The target is acyl carrier protein from Enterobacterales: MSHENIHARLKELVAEILEVDSAEIAEDALFKTEFGADSITGIEILAAIEAEFGIHLPESHIEKMTDMNSIYTMMQEISATQLEETGQ

The starting binder is a nanobody: QVQLVESGGGLVQAGGSLRLSCAASGFTYRPLLMGWYRQAPGKEREFVAAIIVRSGNTYYADSVKGRFTISRDNAKNTVYLQMNSLKPEDTAVYYCAVMARPLSPGGKIETYWGQGTQVTVSS

The predicted pose of the binder on its target:
Amino acid sequence: MSHENIHARLKELVAEILEVDSAEIAEDALFKTEFGADSITGIEILAAIEAEFGIHLPESHIEKMTDMNSIYTMMQEISATQLEETGQ
Amino acid sequence: QVQLVESGGGLVQAGGSLRLSCAASGFTYRPLLMGWYRQAPGKEREFVAAIIVRSGNTYYADSVKGRFTISRDNAKNTVYLQMNSLKPEDTAVYYCAVMARPLSPGGKIETYWGQGTQVTVSS
């Protein structure tokens, strides 16, 4: 029962890609305006999330790689659809 | 250590084709995204094409879409860029890039770059 904190893990991944400390990322901070993210950054984040969590993300979800709130909301929606699985 | 070796560059007339290859080795890393970037003299390096390793999905800069095709060979950790209908504006040094996570504990995602291969498109 480690802190499964999906949010914390997502924030760490994003921070690695943006090359900033995770503490610097406010939840509603837009990556483009606050951290200079460009069009490739969303692709990088999507690829990293798929690899880290072993899940599939549709290409359309690149549009959601704009801020931590949007990414986390996306993950909660996916987890609700896919989690009917792991049971505990 | 990861090594990226580009090949396939050269001089070609406008309208011609070239195929670039990039061989990645140094297998202590898990590649996540592989791609091509280019840099013309006096300009910043720009994105050209990328492929997500897990899904095989591909992405292209608008300036090359429909003319360039990225692909990879799953068995060889090799990524390719097929460049058709080349224009003088495509003249640049082309760099292979791989975003990967080291297999070592606590390793962070990093991007590795090749040394580049020159593509020159003459009128």

The site is mostly helical. Target Ile40, Ile43, Ala47, Ala48 and Ala51 form a nonpolar surface among the acidic Glu44, Glu50 and Glu52, while another target helix contributes Arg9, Leu13, Glu16 and Ile17. Numbering is sequential along each chain and follows no antibody scheme. Every structure and outcome here reflects a computed view of the interface, and none comes from an experiment.

The first design combines S55A and M99V, for a large predicted loss. Binder Met99 in CDR3 rests against target Glu44, and Ser55 in CDR2 grazes target Glu50. Valine may be too short to replace methionine, but the variant cannot be placed reliably, so the cause is uncertain.

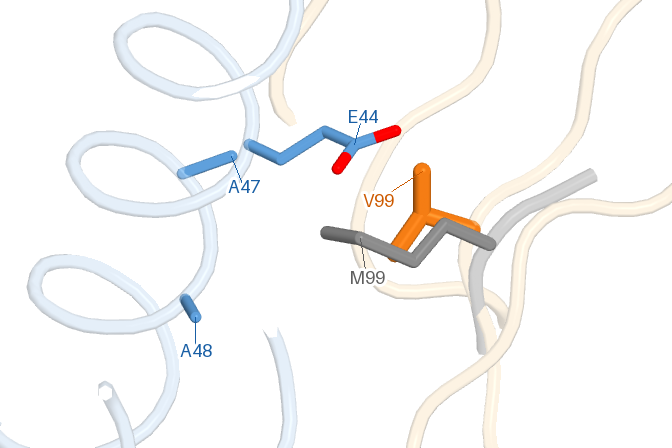
M99V beside target Glu44, Ala47 and Ala48, with the old side chain gray, the new one orange and target residues blue. Dashes in these pictures mark polar contacts in a single prediction; only those that persist from model to model count as bonds in the text.

Y59V with M99H is disfavored by the calculation. Valine keeps the tyrosine's contacts with target Ile43 and Ile62 but no longer reaches Glu59. New contacts, including a hydrogen bond from the histidine to target Glu44, apparently do not compensate.

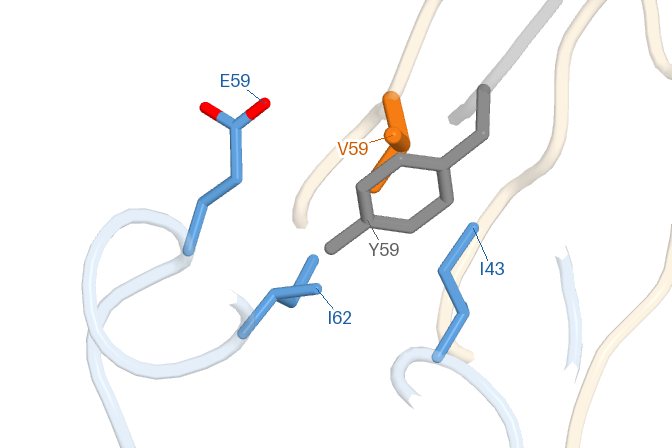
Y59V with target Ile43, Glu59 and Ile62.

Together, L32P, L33M, R54M and N57A give a predicted loss. Proline sits closer to the target's three alanines, and binder Met33 preserves the leucine's contacts. However, the hydrogen bonds from binder Arg54 to the backbone of target Gly54 and Ile55 disappear, a plausible cost of a side chain that cannot donate them.

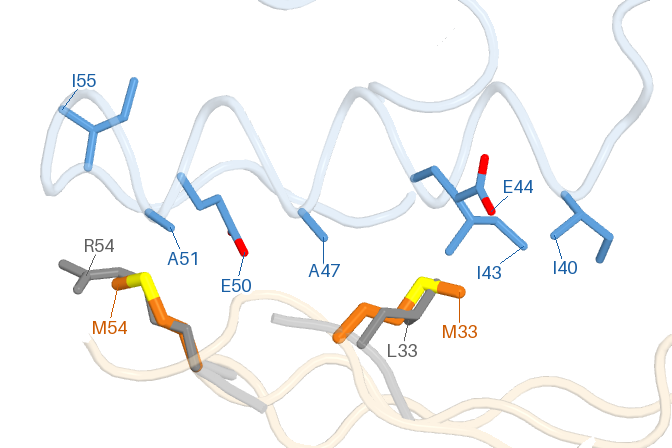
R54M and L33M with target Ile43, Glu44, Glu50 and Ala51.

The calculation disfavors L33F with T58S. Binder Leu33 lies against target Ile43 and Glu44, whereas binder Thr58 has no lasting contact. The ring may fit poorly, though there is no dependable model of the complex to show it.

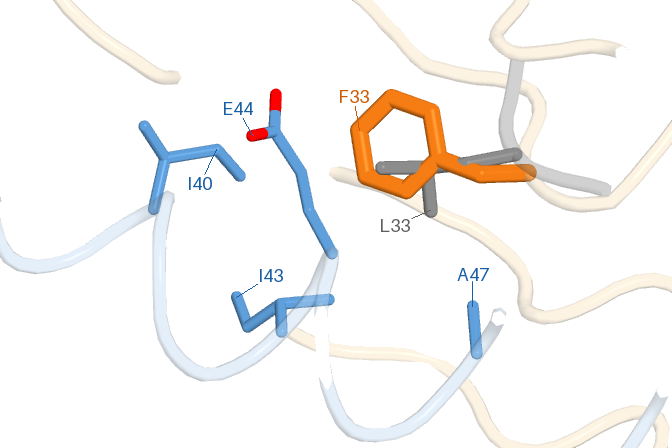
L33F with target Ile40, Ile43, Glu44 and Ala47.

Pairing S55E with I109E brings a large predicted loss and no well-defined complex. The backbone of binder Ile109 hydrogen-bonds to target Glu16, and binder Ser55 lies near target Glu50. Both substitutions therefore put an acid near an acid, which suggests repulsion.

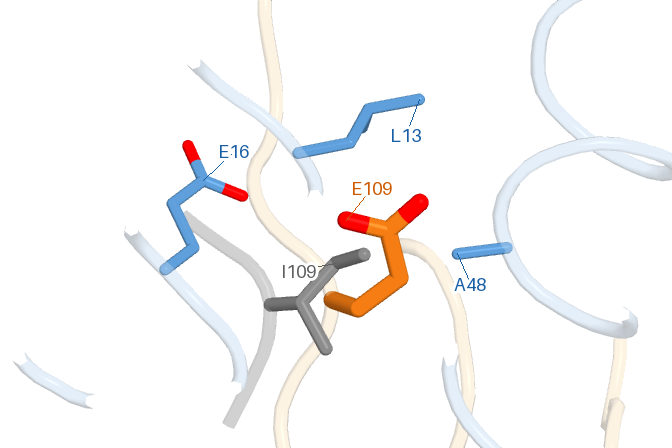
I109E with target Leu13, Glu16 and Ala48.

M99G with L103Y is strongly disfavored, leaving the binder's placement unresolved. Glycine removes the side chain that lay against target Glu44 and may loosen CDR3. Binder Leu103 had no stable contact, but its replacement could also contribute.

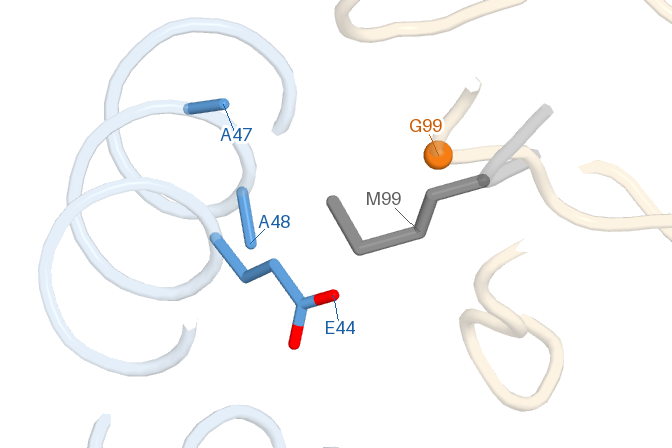
M99G with target Glu44, Ala47 and Ala48.

L32F and K108R produce a predicted gain, and this design replaces the start as the parent sequence. Where leucine only brushed target Ala47, Ala48 and Ala51, phenylalanine packs against them; such small side chains leave room for a broad ring. Binder Arg108 keeps the lysine's packing against target Glu16 and adds a salt bridge. Either substitution, or both, may be responsible.

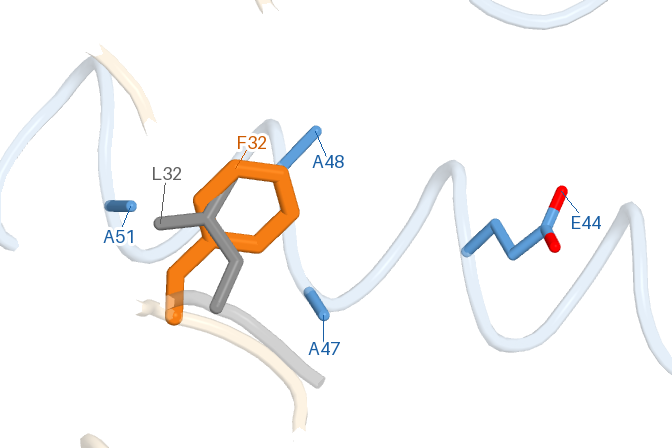
L32F with target Ala47, Ala48 and Ala51.

Against this parent sequence, Y59K with I109V is a predicted loss. Lysine touches target Ser39 and Ile43 but gives up Glu59 and Ile62. Valine retains the backbone hydrogen bond to target Glu16 but loses the isoleucine's present contacts with target Leu13 and Ile17. Both probably bury less nonpolar surface.

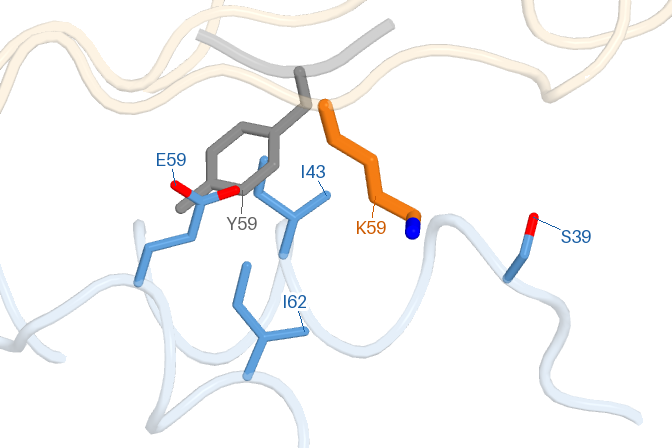
Y59K with target Ser39, Ile43, Glu59 and Ile62.

S55M with I109F is strongly disfavored by the calculation. Both side chains grow, one near target Glu50 and His56, the other against target Leu13 and Ile17. Crowding is possible, but no trustworthy arrangement emerges to confirm it.

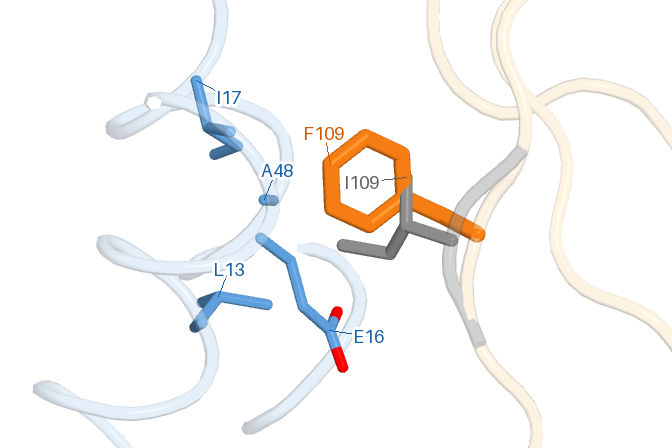
I109F with target Leu13, Glu16 and Ile17.

R30M with R101L is favored, and both enter the parent sequence. Binder Arg30 had no consistent partner, and in the parent Arg101 only skimmed target Glu52. Now methionine meets target Ala51 and leucine covers Ala51 and Glu52, plausibly extending the nonpolar patch around binder Phe32. Hydrogen bonds also appear from binder Tyr59 to target Glu59 and between the binder's Gly107 backbone and target Arg9.

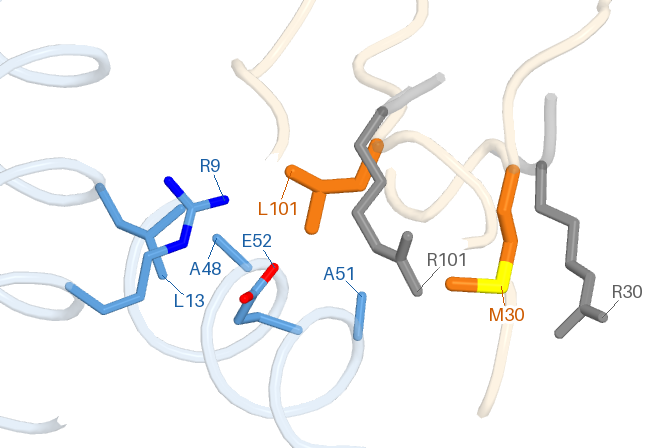
R101L and R30M with target Arg9, Ala51 and Glu52.

The combination of Y29E, P31I, L103R and E110S yields a predicted gain and becomes the parent sequence. None of these positions holds a contact with the target before or after, so the contacts do not explain the result.

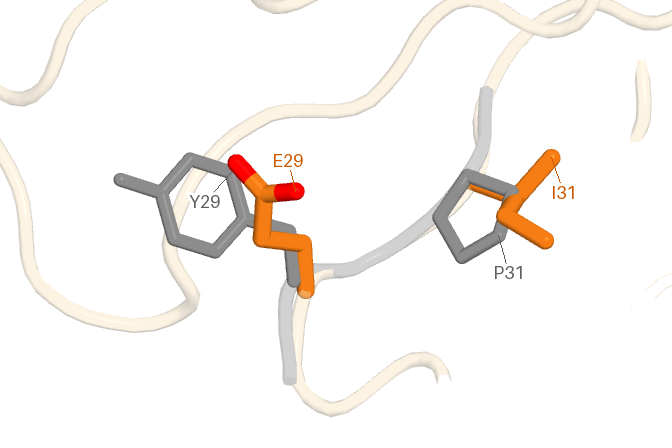
Y29E and P31I, with no target residue close enough to draw.

A large predicted loss follows F32W, R54I, G106L and R108L, and the complex becomes uncertain. The design removes the arginines that bonded to the target's Gly54 and Ile55 backbone and to Glu16. It also enlarges the ring over the alanines and replaces a glycine whose backbone bonded to target Glu52. No single cause can be separated.

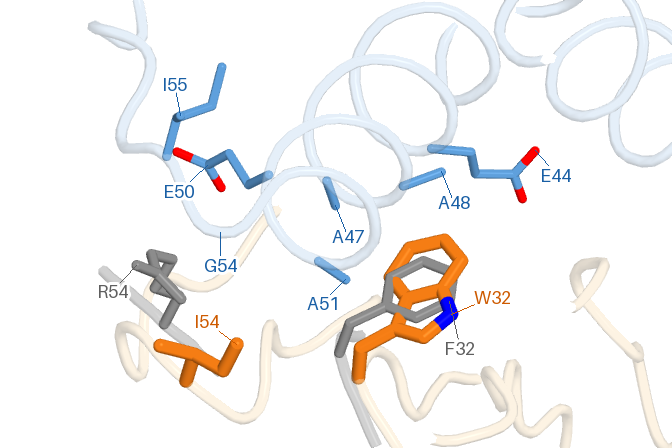
F32W and R54I with target Ala47, Ala48, Ala51, Gly54 and Ile55.

The calculation strongly disfavors N57R with L101R. Yet the arginines form salt bridges with target Glu59 and Glu52, respectively, which asparagine only grazed and leucine simply packed against. Binder Arg54 does lose its packing with target Glu50, but the contacts explain little. Pairing these charges may not repay the cost of stripping away their water.

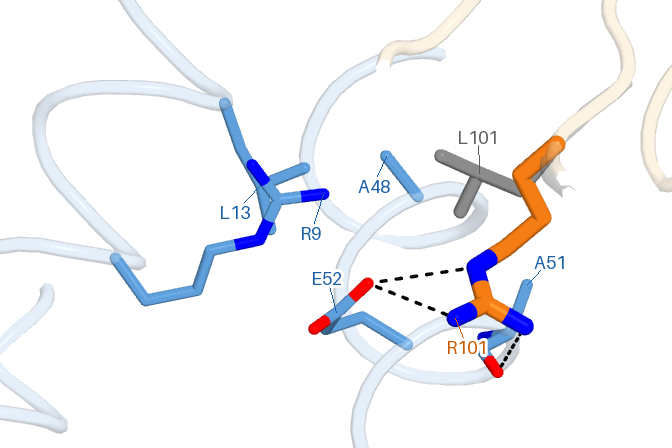
L101R with target Arg9, Ala51 and Glu52.

M30A, I52V, R54K and G107D amount to a large predicted loss. Alanine no longer reaches target Ala51, and valine keeps target Ala47 but loses Ile43. Lysine bonds to the target's Ile55 backbone but releases Gly54 and Glu50, while binder position 107 loses its backbone bond to target Arg9. These losses probably add up.

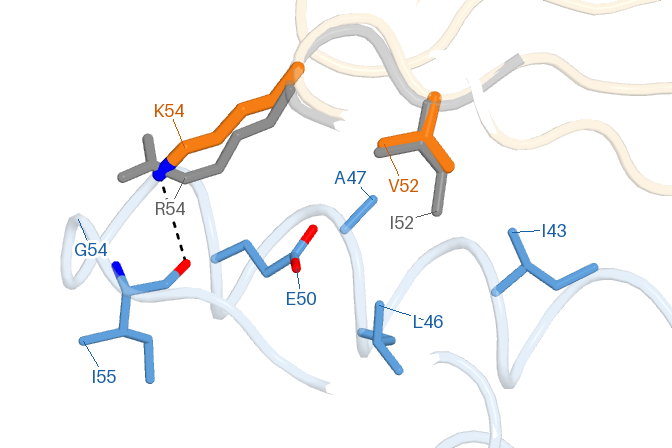
R54K and I52V with target Ile43, Ala47, Glu50, Gly54 and Ile55.

L33Y with Y59F is disfavored. The new tyrosine adds target Ile43 and Ala47 to the leucine's contact with Glu44. Phenylalanine preserves the packing at binder position 59 but lacks the hydroxyl that bonded to target Glu59. That missing bond, or excess bulk at binder position 33, could account for the result.

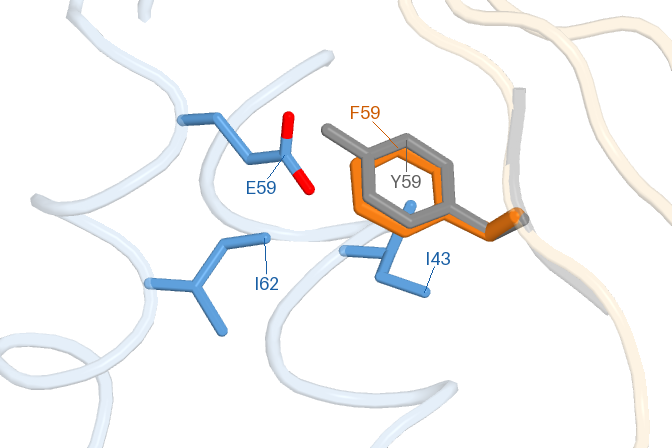
Y59F with target Ile43, Glu59 and Ile62.

With L33P, R54K, R108D and I109K, the predicted loss is large and the binder finds no convincing position. Among other changes, aspartate puts a like charge where arginine paired with target Glu16, and lysine brings a charge to the nonpolar target Leu13 and Ile17. Both seem poorly matched to this helix.

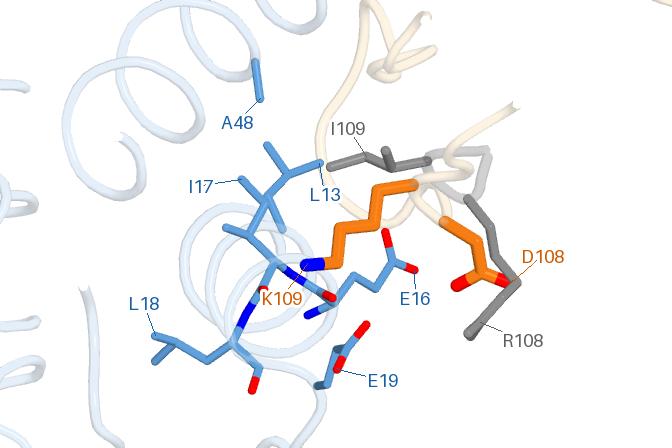
I109K and R108D laid onto the earlier design's pose, with target Leu13, Glu16 and Ile17.

The design carrying F32V, N57S, G107T and R108K is strongly disfavored. Of the target's three alanines, valine reaches only Ala51, and lysine lacks the salt bridge to target Glu16. Threonine keeps the backbone bond to target Arg9, and serine gives up only a glancing contact with target Glu59, so binder positions 32 and 108 are the likelier causes.

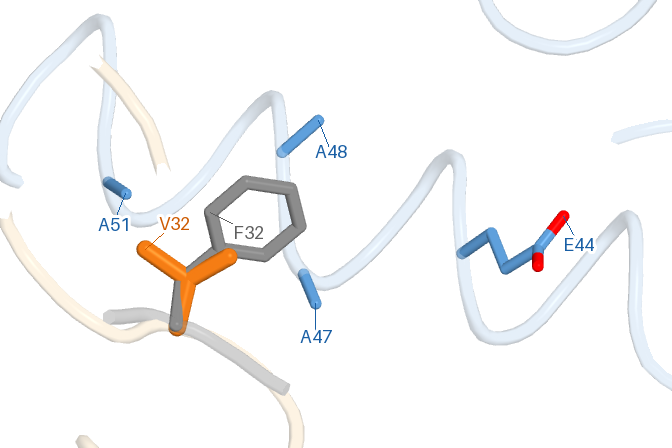
F32V with target Ala47, Ala48 and Ala51.

L101F with R108K results in a large predicted loss. Phenylalanine contacts target Ala51 and Glu52 as leucine did, but the salt bridge to target Glu16 disappears, as does the hydrogen bond from binder Tyr59 to target Glu59. This again suggests a preference for arginine at binder position 108, although no design changes it alone.

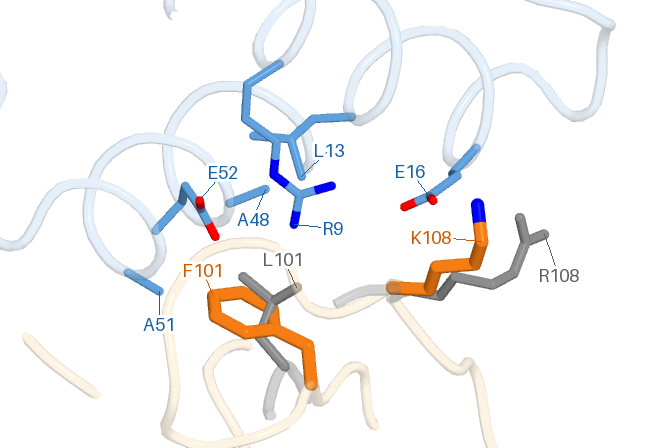
L101F and R108K with target Glu16, Ala51 and Glu52.

The best design carries Y29E, R30M, P31I, L32F, R101L, L103R, K108R and E110S. It has a confidently modelled interface and represents a large predicted gain over the start.

Its sequence is: QVQLVESGGGLVQAGGSLRLSCAASGFTEMIFLMGWYRQAPGKEREFVAAIIVRSGNTYYADSVKGRFTISRDNAKNTVYLQMNSLKPEDTAVYYCAVMALPRSPGGRISTYWGQGTQVTVSS

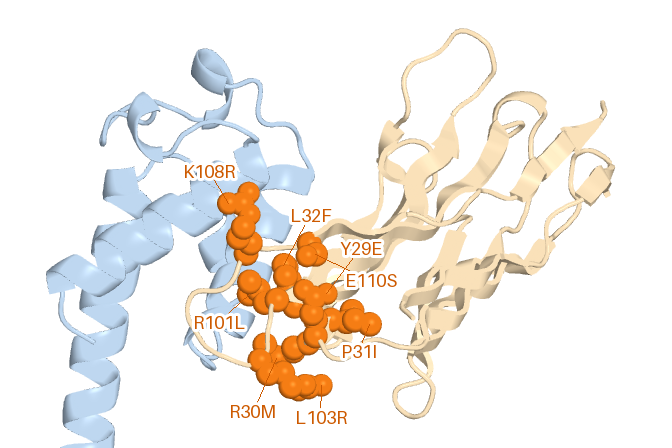
The whole final complex, with the target pale blue, the binder pale orange and side chains that differ from the start as orange spheres.

The predictions favor a binder that covers the target's alanine patch with sizeable nonpolar side chains: Phe32 over Ala47, Ala48 and Ala51, joined by binder Met30 and Leu101. Binder Leu33 and Met99 rest against target Glu44, binder Phe47 and Ile52 meet target Ile40 and Ile43, and binder Ile109 covers target Leu13 and Ile17.

Around this packing, the favored designs keep specific polar contacts. Binder Arg54 bonds to the target's loop backbone, binder Tyr59 to target Glu59, and binder Arg108 to target Glu16, while the backbones of binder Gly106 and Gly107 engage target Glu52 and Arg9.

Because the substitutions come in groups, each preference is an inference. The calculation tends to disfavor designs that shorten the packing side chains, place aromatic rings at binder positions 33 or 109, replace Arg54, or bring acids near the target's glutamates. Added positive charge is no sure route to a predicted gain either: even on this acidic target, the favored designs have leucine in place of arginine at binder position 101.